Researcher: The surface in question is a helical face of a bAvd-like domain-containing protein from Chroococcales, and a nanobody covers it.

The target sequence: MLGNLIIKELYNLLDQLITAQYAKNKLSYLEPLNGRLQVMRYQTRLLFDFGLVSQKRYQYASQLINEIGRELGGWIKSQQGKKGQK

The starting nanobody: QVQLVESGGGLVQAGGSLRLSCTASGRDARSLHMAWFRQAPGKERDRVSAIDRTGFLIWYHDSVKGRFTISRDNAKNTVYLQMNSLKPEDTAVYYCAAVHSILRAVLGGYSYWGQGTQVTVSS

Predicted structure:
């Protein structure tokens, strides 16, 4: 059940993304999540390299991590573009 | 463009089971994050269960945990909802929903909706 660790971490990250939707200063919530996502990418690869998750589960997890990363990056850029404070 | 067609609804006695199916078709019917919603008369539409495009992440509303199981067959572009131990409170129109964006799926912003299938659970 070592794949459950990856799932639990993904759920925790997704919960933080929901919280960021309601935050007044969204960047302060979003930017740390980029770092967490990179850690998750490394941890997922490590589990695969040690044979602790199947190739199929690794592929699925990696696809989702990459998708989340692209969308998180876009969200961060969108928030940075809102620097027009007038 | 994506079209969603639900099936499998009907009338069942309390304690019974039903299996709902939702088949996606259209040009970009692959790579969809999908969910089941339900709406009882006079109530808001609520998310019952969700599944990401790979099947790796699955979510259930607390009111259905342990009784309902979501699954998918990506070769058929179909998502299923197995509903066991049905209660009268489960009576509703059940809708299939889909979206390409994982963030929109998490935040509840689904782009495509089916017409719904009626589930009625009698006492």
């Amino acid at each position: 059940m070592l794949g459950n660790l990856i799932i639990k971490e993904l759920y925790n990250l997704l919960d933080q993304l929901i919280t960021a939707q309601y935050a007044k200063n969204k960047l302060s919530y979003l930017e740390p999540l980029n770092g967490r996502l990179q850690v998750m990418r490394y941890q997922t690869r490590l589990l695969f390299d040690f044979g602790l998750v199947s190739q199929k589960r690794y592929q699925y997890a990696s696809q989702l991590i990459n998708e989340i990363g692209r969308e998180l990056g876009g969200w961060i850029k969108s928030q940075q573009g809102k620097k027009g404070q007038k | 463009q994506v079209q969603l067609v639900e099936s499998g609804g009907g009338l069942v006695q309390a304690g019974g089971s039903l299996r709902l199916s939702c088949t996606a078709s259209g040009r970009d019917a692959r790579s969809l994050h999908m969910a089941w919603f339900r709406q009882a008369p006079g109530k808001e539409r609520d998310r019952v269960s969700a599944i990401d495009r790979t099947g790796f992440l699955i979510w259930y509303h607390d009111s259905v945990k342990g009784r309902f199981t979501i699954s998918r067959d990506n070769a058929k572009n179909t998502v299923y909802l197995q509903m066991n131990s049905l209660k009268p409170e489960d009576t509703a129109v059940y809708y299939c929903a889909a979206v390409h964006s994982i963030l929109r799926a998490v935040l509840g912003g689904y782009s495509y909706w089916g017409q719904g299938t009626q589930v009625t659970v009698s006492s």

Modeller: All structures and binding changes here are computed, with no measurement to confirm them. Numbering runs sequentially along each chain, not by an antibody scheme. The binder's CDR2 lies around target Y11, Y60 and L64, while CDR3 runs from target E67 and E71 toward I18 and Q21. Each candidate is compared with the template, the best design so far.

Researcher: Suppose the binder gets R53Y and V106I. What happens to binding?

Modeller: Predicted binding decreases. In CDR2, R53 forms a salt bridge with target E67 and a hydrogen bond to Q63, and tyrosine cannot supply that charge. In CDR3, V106 rests against target L14 and I18, where isoleucine adds bulk. The candidate has no reliable pose, and either substitution could be responsible.

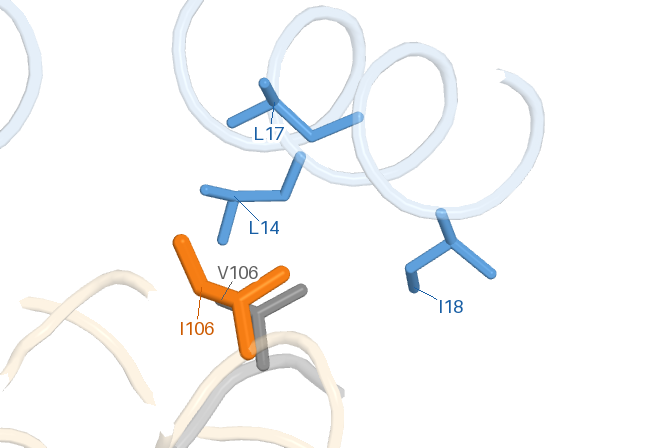
V106I beside target L14, L17 and I18, with the old side chain gray, the new one orange and target residues blue. These views use one predicted model apiece and draw its polar contacts as dashes; only those that persist from model to model count as bonds in the text.

Researcher: How would binding shift with D52N and L107I?

Modeller: It would likely weaken. Binder D52, against target L64, loses its charge, while L107, against target I18 and Q21, now branches closer to the backbone. With no dependable pose, their effects cannot be separated.

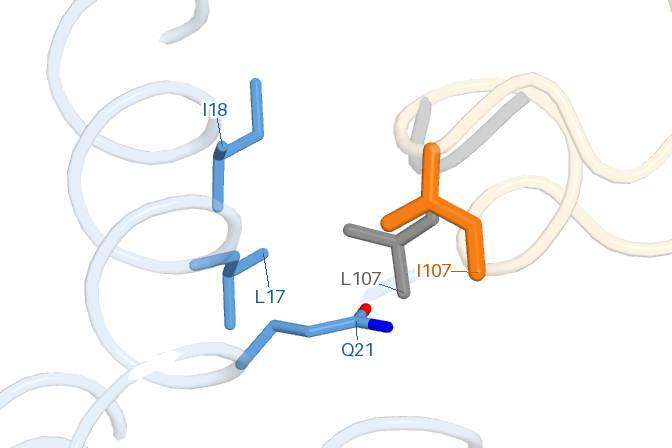
L107I near target L17, I18 and Q21, overlaid on the earlier design's pose.

Researcher: How would T54N change the interaction?

Modeller: It is predicted to strengthen it. Asparagine keeps threonine's contact with target Y60 and adds a hydrogen bond to Q63, plausibly because its amide reaches farther. Binder I102 also gains contact with target L64, while binder D52 eases off L64 and L57 off target L10. T54N enters the template.

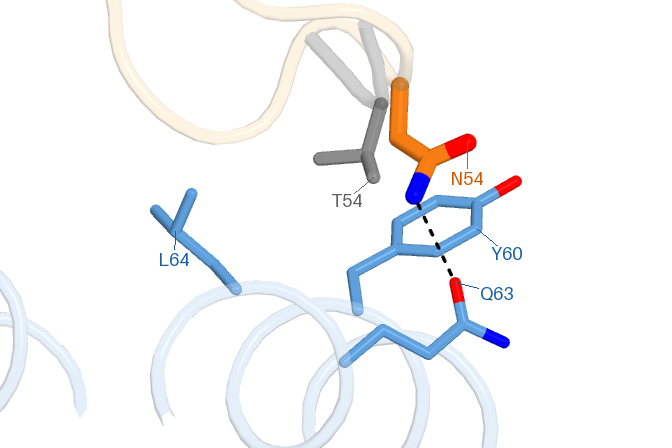
T54N with target Y60, Q63 and L64.

Researcher: Would D52T be expected to raise or lower binding?

Modeller: Lower it, most likely by a lot. Binder D52 now only grazes target L64, so contacts do not explain the loss, and the threonine variant has no convincing pose. Aspartate may help shape CDR2.

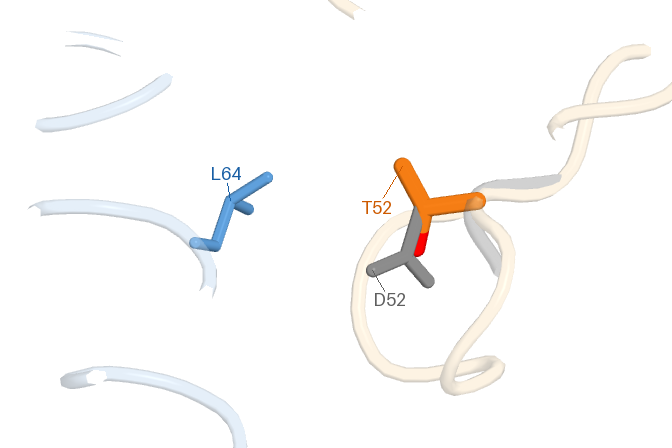
D52T near target L64, overlaid on the earlier design's pose.

Researcher: Does L107F help or hurt?

Modeller: It hurts, in the prediction. The binder's leucine sits against target I18, Q21 and W75. Phenylalanine keeps W75 but trades the others for E71, and the binder docks differently. The larger ring may not settle into the original site in this version of the loop.

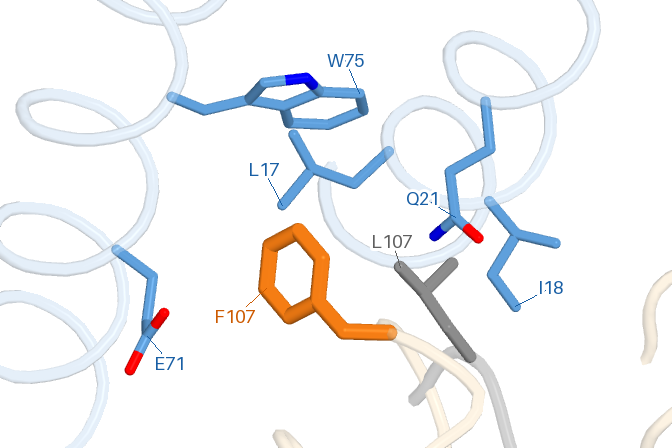
L107F with target L17, I18, Q21, E71 and W75.

Researcher: What is the expected affinity change for D28S with R53S?

Modeller: A large predicted decrease, with no trustworthy pose. Binder D28, in CDR1, has no lasting target contact, whereas R53 pairs with target E67. Losing that salt bridge is the likelier cause, though neither substitution is tested alone.

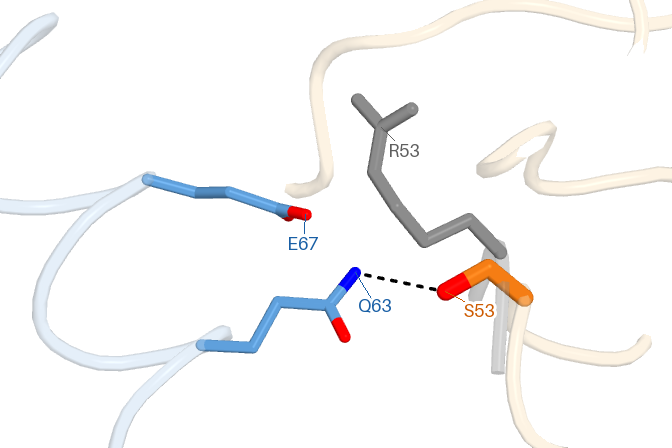
R53S with target Q63 and E67.

Researcher: Say L103I and L107I go in together. What happens?

Modeller: Predicted binding stays about put. Binder I103 keeps leucine's contacts with target L17 and E71, including the backbone hydrogen bond to E71, and adds W75. I107 keeps Q21 but gives up I18 and W75. Gain and loss may cancel, and the template stands.

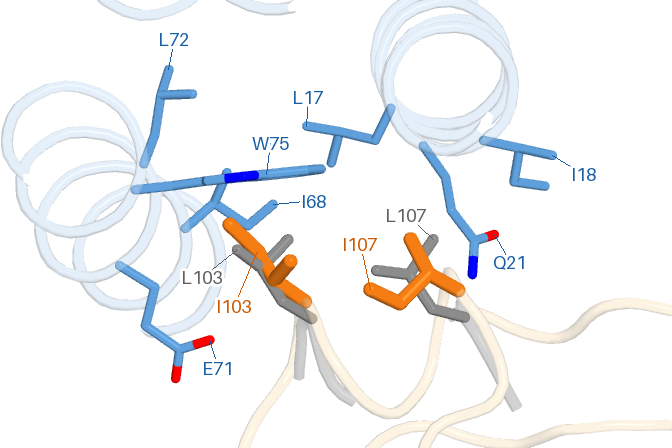
L103I and L107I with target L17, I18, Q21, E71 and W75.

Researcher: How would binding shift if the binder took on D52T and H100Y?

Modeller: It would probably weaken sharply, and no clear pose emerges. Binder D52 only brushes target L64, as H100 does target E67. D52T alone already fares badly, so all we learn about tyrosine is that it does not rescue it.

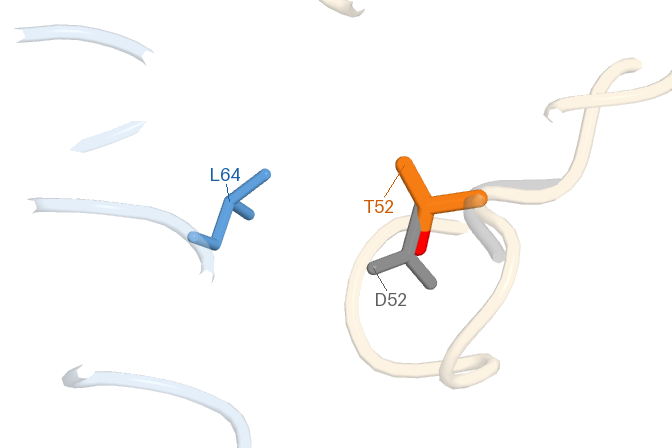
D52T beside target L64, placed on the earlier design's pose.

Researcher: How would L57V with L107I change the interaction?

Modeller: It is expected to weaken it greatly, leaving the pose uncertain. Binder L57 lies against target Y11 and L64, which the shorter valine may fail to span. L107I was tolerated alongside L103I, so suspicion falls on L57V, without proof.

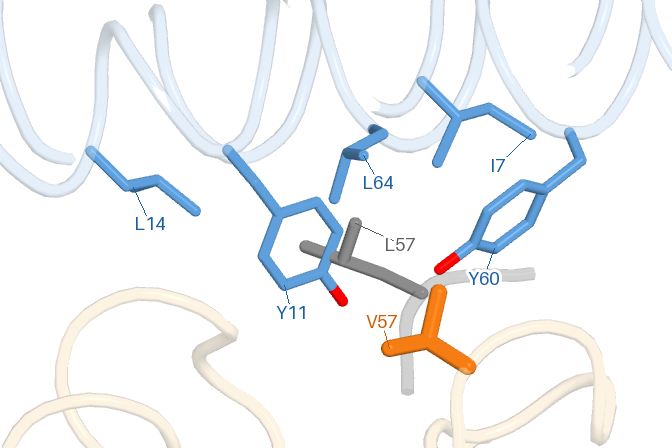
L57V among target I7, Y11, L14, Y60 and L64.

Researcher: Relative to the template, would I58T raise or lower binding?

Modeller: Neither; it would likely leave binding about unchanged. Binder position 58 hydrogen-bonds to target Y11 through its backbone, which threonine does equally well. Binder L103 picks up target W75 without evident benefit, and I58 stays.

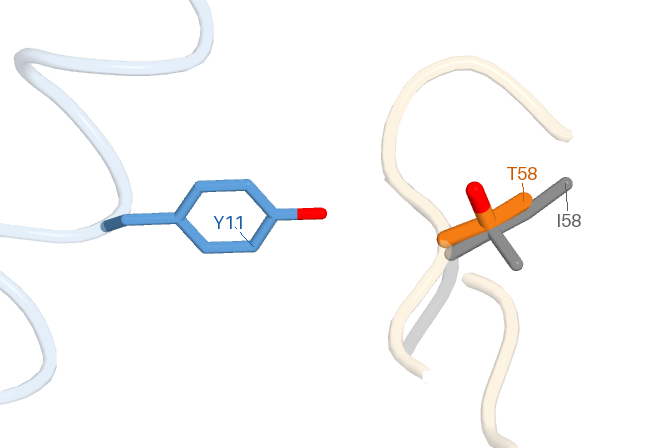
I58T with target Y11.

Researcher: Do L103D and L107P help or hurt?

Modeller: They hurt badly in the model, which finds no firm pose. Aspartate would put a negative charge beside target E71 and hydrophobic L17. Proline would constrain CDR3 and remove the leucine that covers target I18, Q21 and W75. Either could be enough.

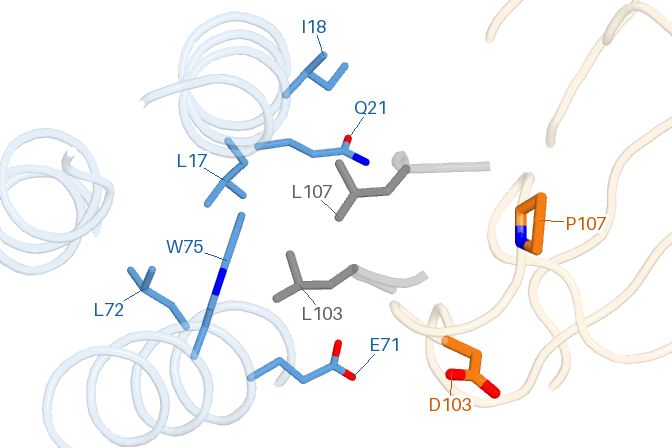
L103D and L107P near target L17, I18, Q21, E71 and W75, overlaid on the earlier design's pose.

Researcher: What affinity change is expected for I102P?

Modeller: A large computed decrease. Binder I102 nestles against target L64, E67 and I68, and its backbone hydrogen-bonds to E67 and E71. Proline has no backbone NH to donate and less reach, so it probably undermines both roles. No credible pose remains.

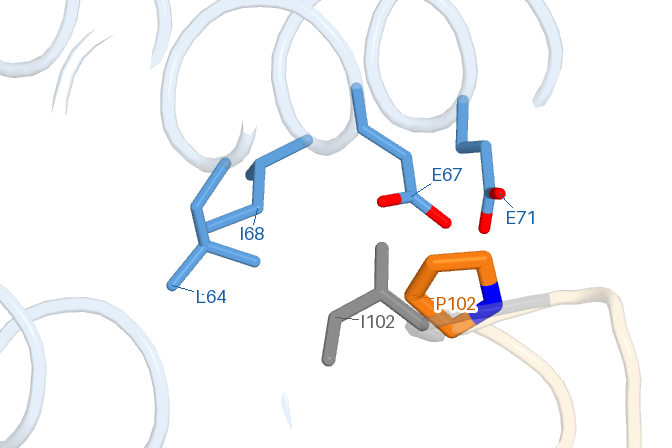
I102P near target L64, E67, I68 and E71, overlaid on the earlier design's pose.

Researcher: Suppose L107F and G109R are introduced. What happens to binding?

Modeller: Predicted binding increases greatly. Binder F107 keeps leucine's contacts with target I18, Q21 and W75 and adds L17. R109 hydrogen-bonds to target Q21, where glycine had no steady partner. This comes despite binder I102 losing its backbone bond to E67 and L103 leaving L17. Since L107F alone did worse, G109R makes the difference in this pairing, perhaps by holding the loop where the ring fits. Both join T54N in the template.

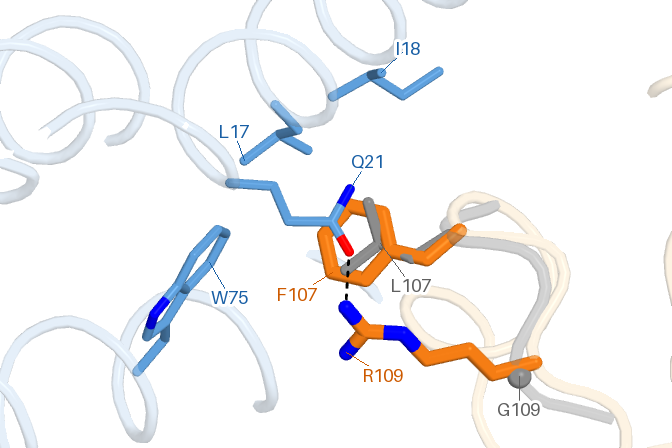
L107F and G109R with target L17, I18, Q21 and W75.

Researcher: How would binding shift with N54V and S101V?

Modeller: It would likely weaken a great deal. Binder V54 touches target Y60 and L64 but cannot hydrogen-bond to Q63. V101 touches target E71 without serine's hydrogen bond, and binder I102 and L103 lose their backbone bonds to E71 too. Some contacts return, including I102's bond to E67, but apparently do not compensate. The blame cannot be divided.

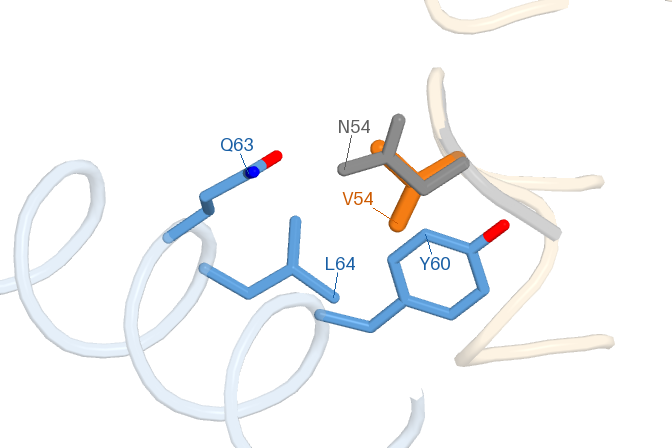
N54V with target Y60, Q63 and L64.

Researcher: How would R53K and F56W change the interaction?

Modeller: They are predicted to weaken it. Lysine keeps the charge but loses the salt bridge to target E67. Binder F56 fits among target I7, R57, Y60 and A61, whereas tryptophan meets I7 and Y11 in a different pose. Lysine's shorter reach or tryptophan's bulk could be responsible.

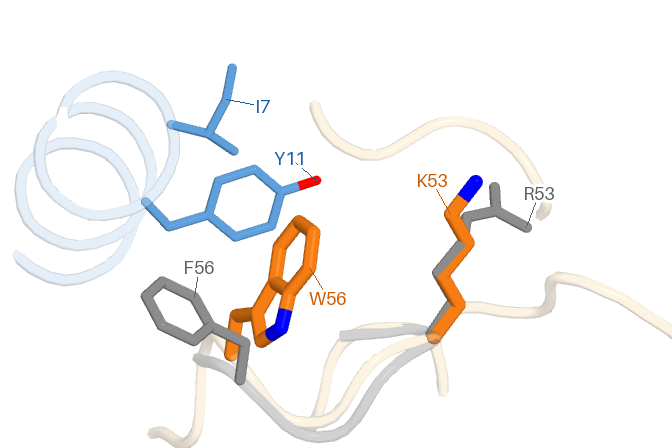
F56W and R53K with target I7 and Y11, the old binder overlaid on the new pose.

Researcher: Would F56R with H100G raise or lower binding?

Modeller: Lower it substantially, most likely. Of phenylalanine's partners, binder R56 keeps only target Y60, and it brings positive charge near target R57. Binder N54 also loses its bond to Q63. Position 100 hardly meets the target either way, so the missing ring is the natural suspect, although glycine could loosen CDR3.

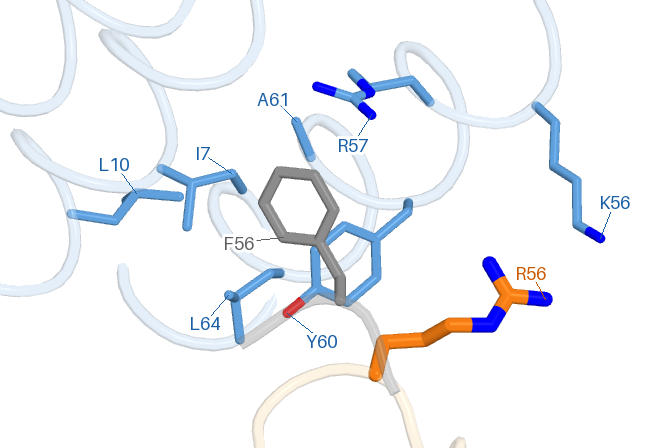
F56R among target I7, L10, K56, R57, Y60, A61 and L64.

Researcher: Does S101L help or hurt?

Modeller: Neither, by prediction, and the template stays. Leucine replaces serine's hydrogen bond to target E71 with close contact, so that bond appears dispensable. The earlier N54V and S101V loss may therefore reflect position 54, or valine's branching near the backbone.

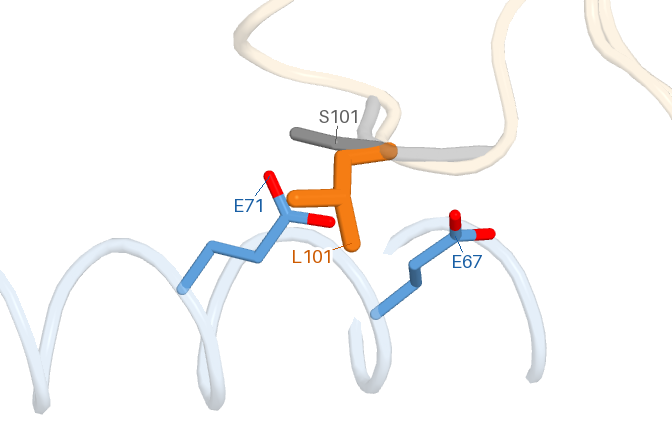
S101L with target E67 and E71.

Researcher: What is the expected affinity change for L57P?

Modeller: A predicted decrease. Proline gives up leucine's contacts with target Y11 and L64. Binder D52 gains hydrogen bonds to target Y11 and Y60, but R53 loses its salt bridge to E67, and F56 slips off target R57 and A61. Proline seems to rearrange CDR2.

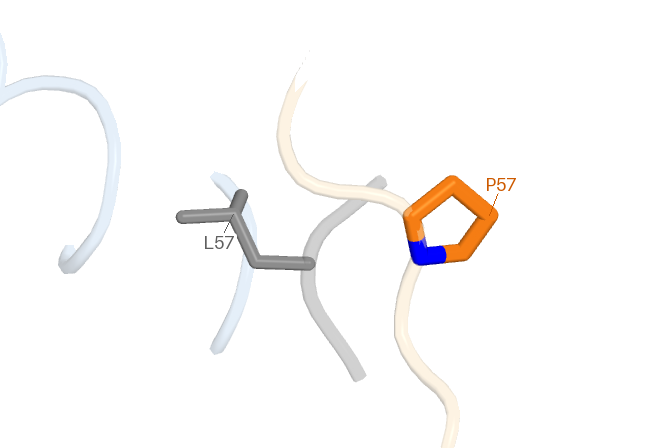
L57P, with the old binder overlaid on the new pose and no target residue near enough to draw.

Researcher: Which design comes out best overall?

Modeller: The one carrying T54N, L107F and G109R. It is predicted to bind far better than the start, with a confidently modelled interface.

Its sequence: QVQLVESGGGLVQAGGSLRLSCTASGRDARSLHMAWFRQAPGKERDRVSAIDRNGFLIWYHDSVKGRFTISRDNAKNTVYLQMNSLKPEDTAVYYCAAVHSILRAVFGRYSYWGQGTQVTVSS

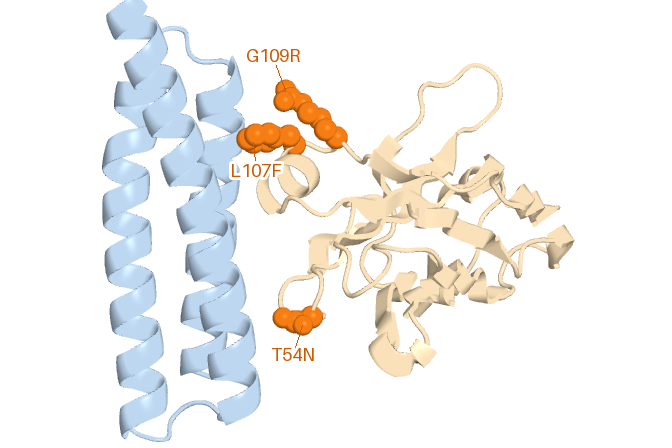
The final complex, target pale blue and binder pale orange, with side chains that differ from the start as orange spheres.

Researcher: What does this target want from a binder?

Modeller: The predictions favor hydrophobic contact along the helices, supported by well-placed polar groups. In CDR2, that means phenylalanine at 56 against target I7, Y60 and A61, leucine at 57 against Y11 and L64, asparagine at 54 for Q63, and arginine at 53 for E67, which CDR1's H33 also binds.

In CDR3, they favor aliphatic side chains at 102 and 103, with backbones free to bond to target E71, and retain V106 against L14 and I18. Phenylalanine at 107 covers target L17, I18, Q21 and W75, but is favored only with arginine at 109 reaching Q21.

Binder position 58 tolerates threonine and 101 tolerates leucine. The predictions argue against threonine at 52 and proline at 57 or 102. Less certainly, because these came in pairs, they disfavor replacing R53, N54 or F56, shortening L57, and combining aspartate at 103 with proline at 107.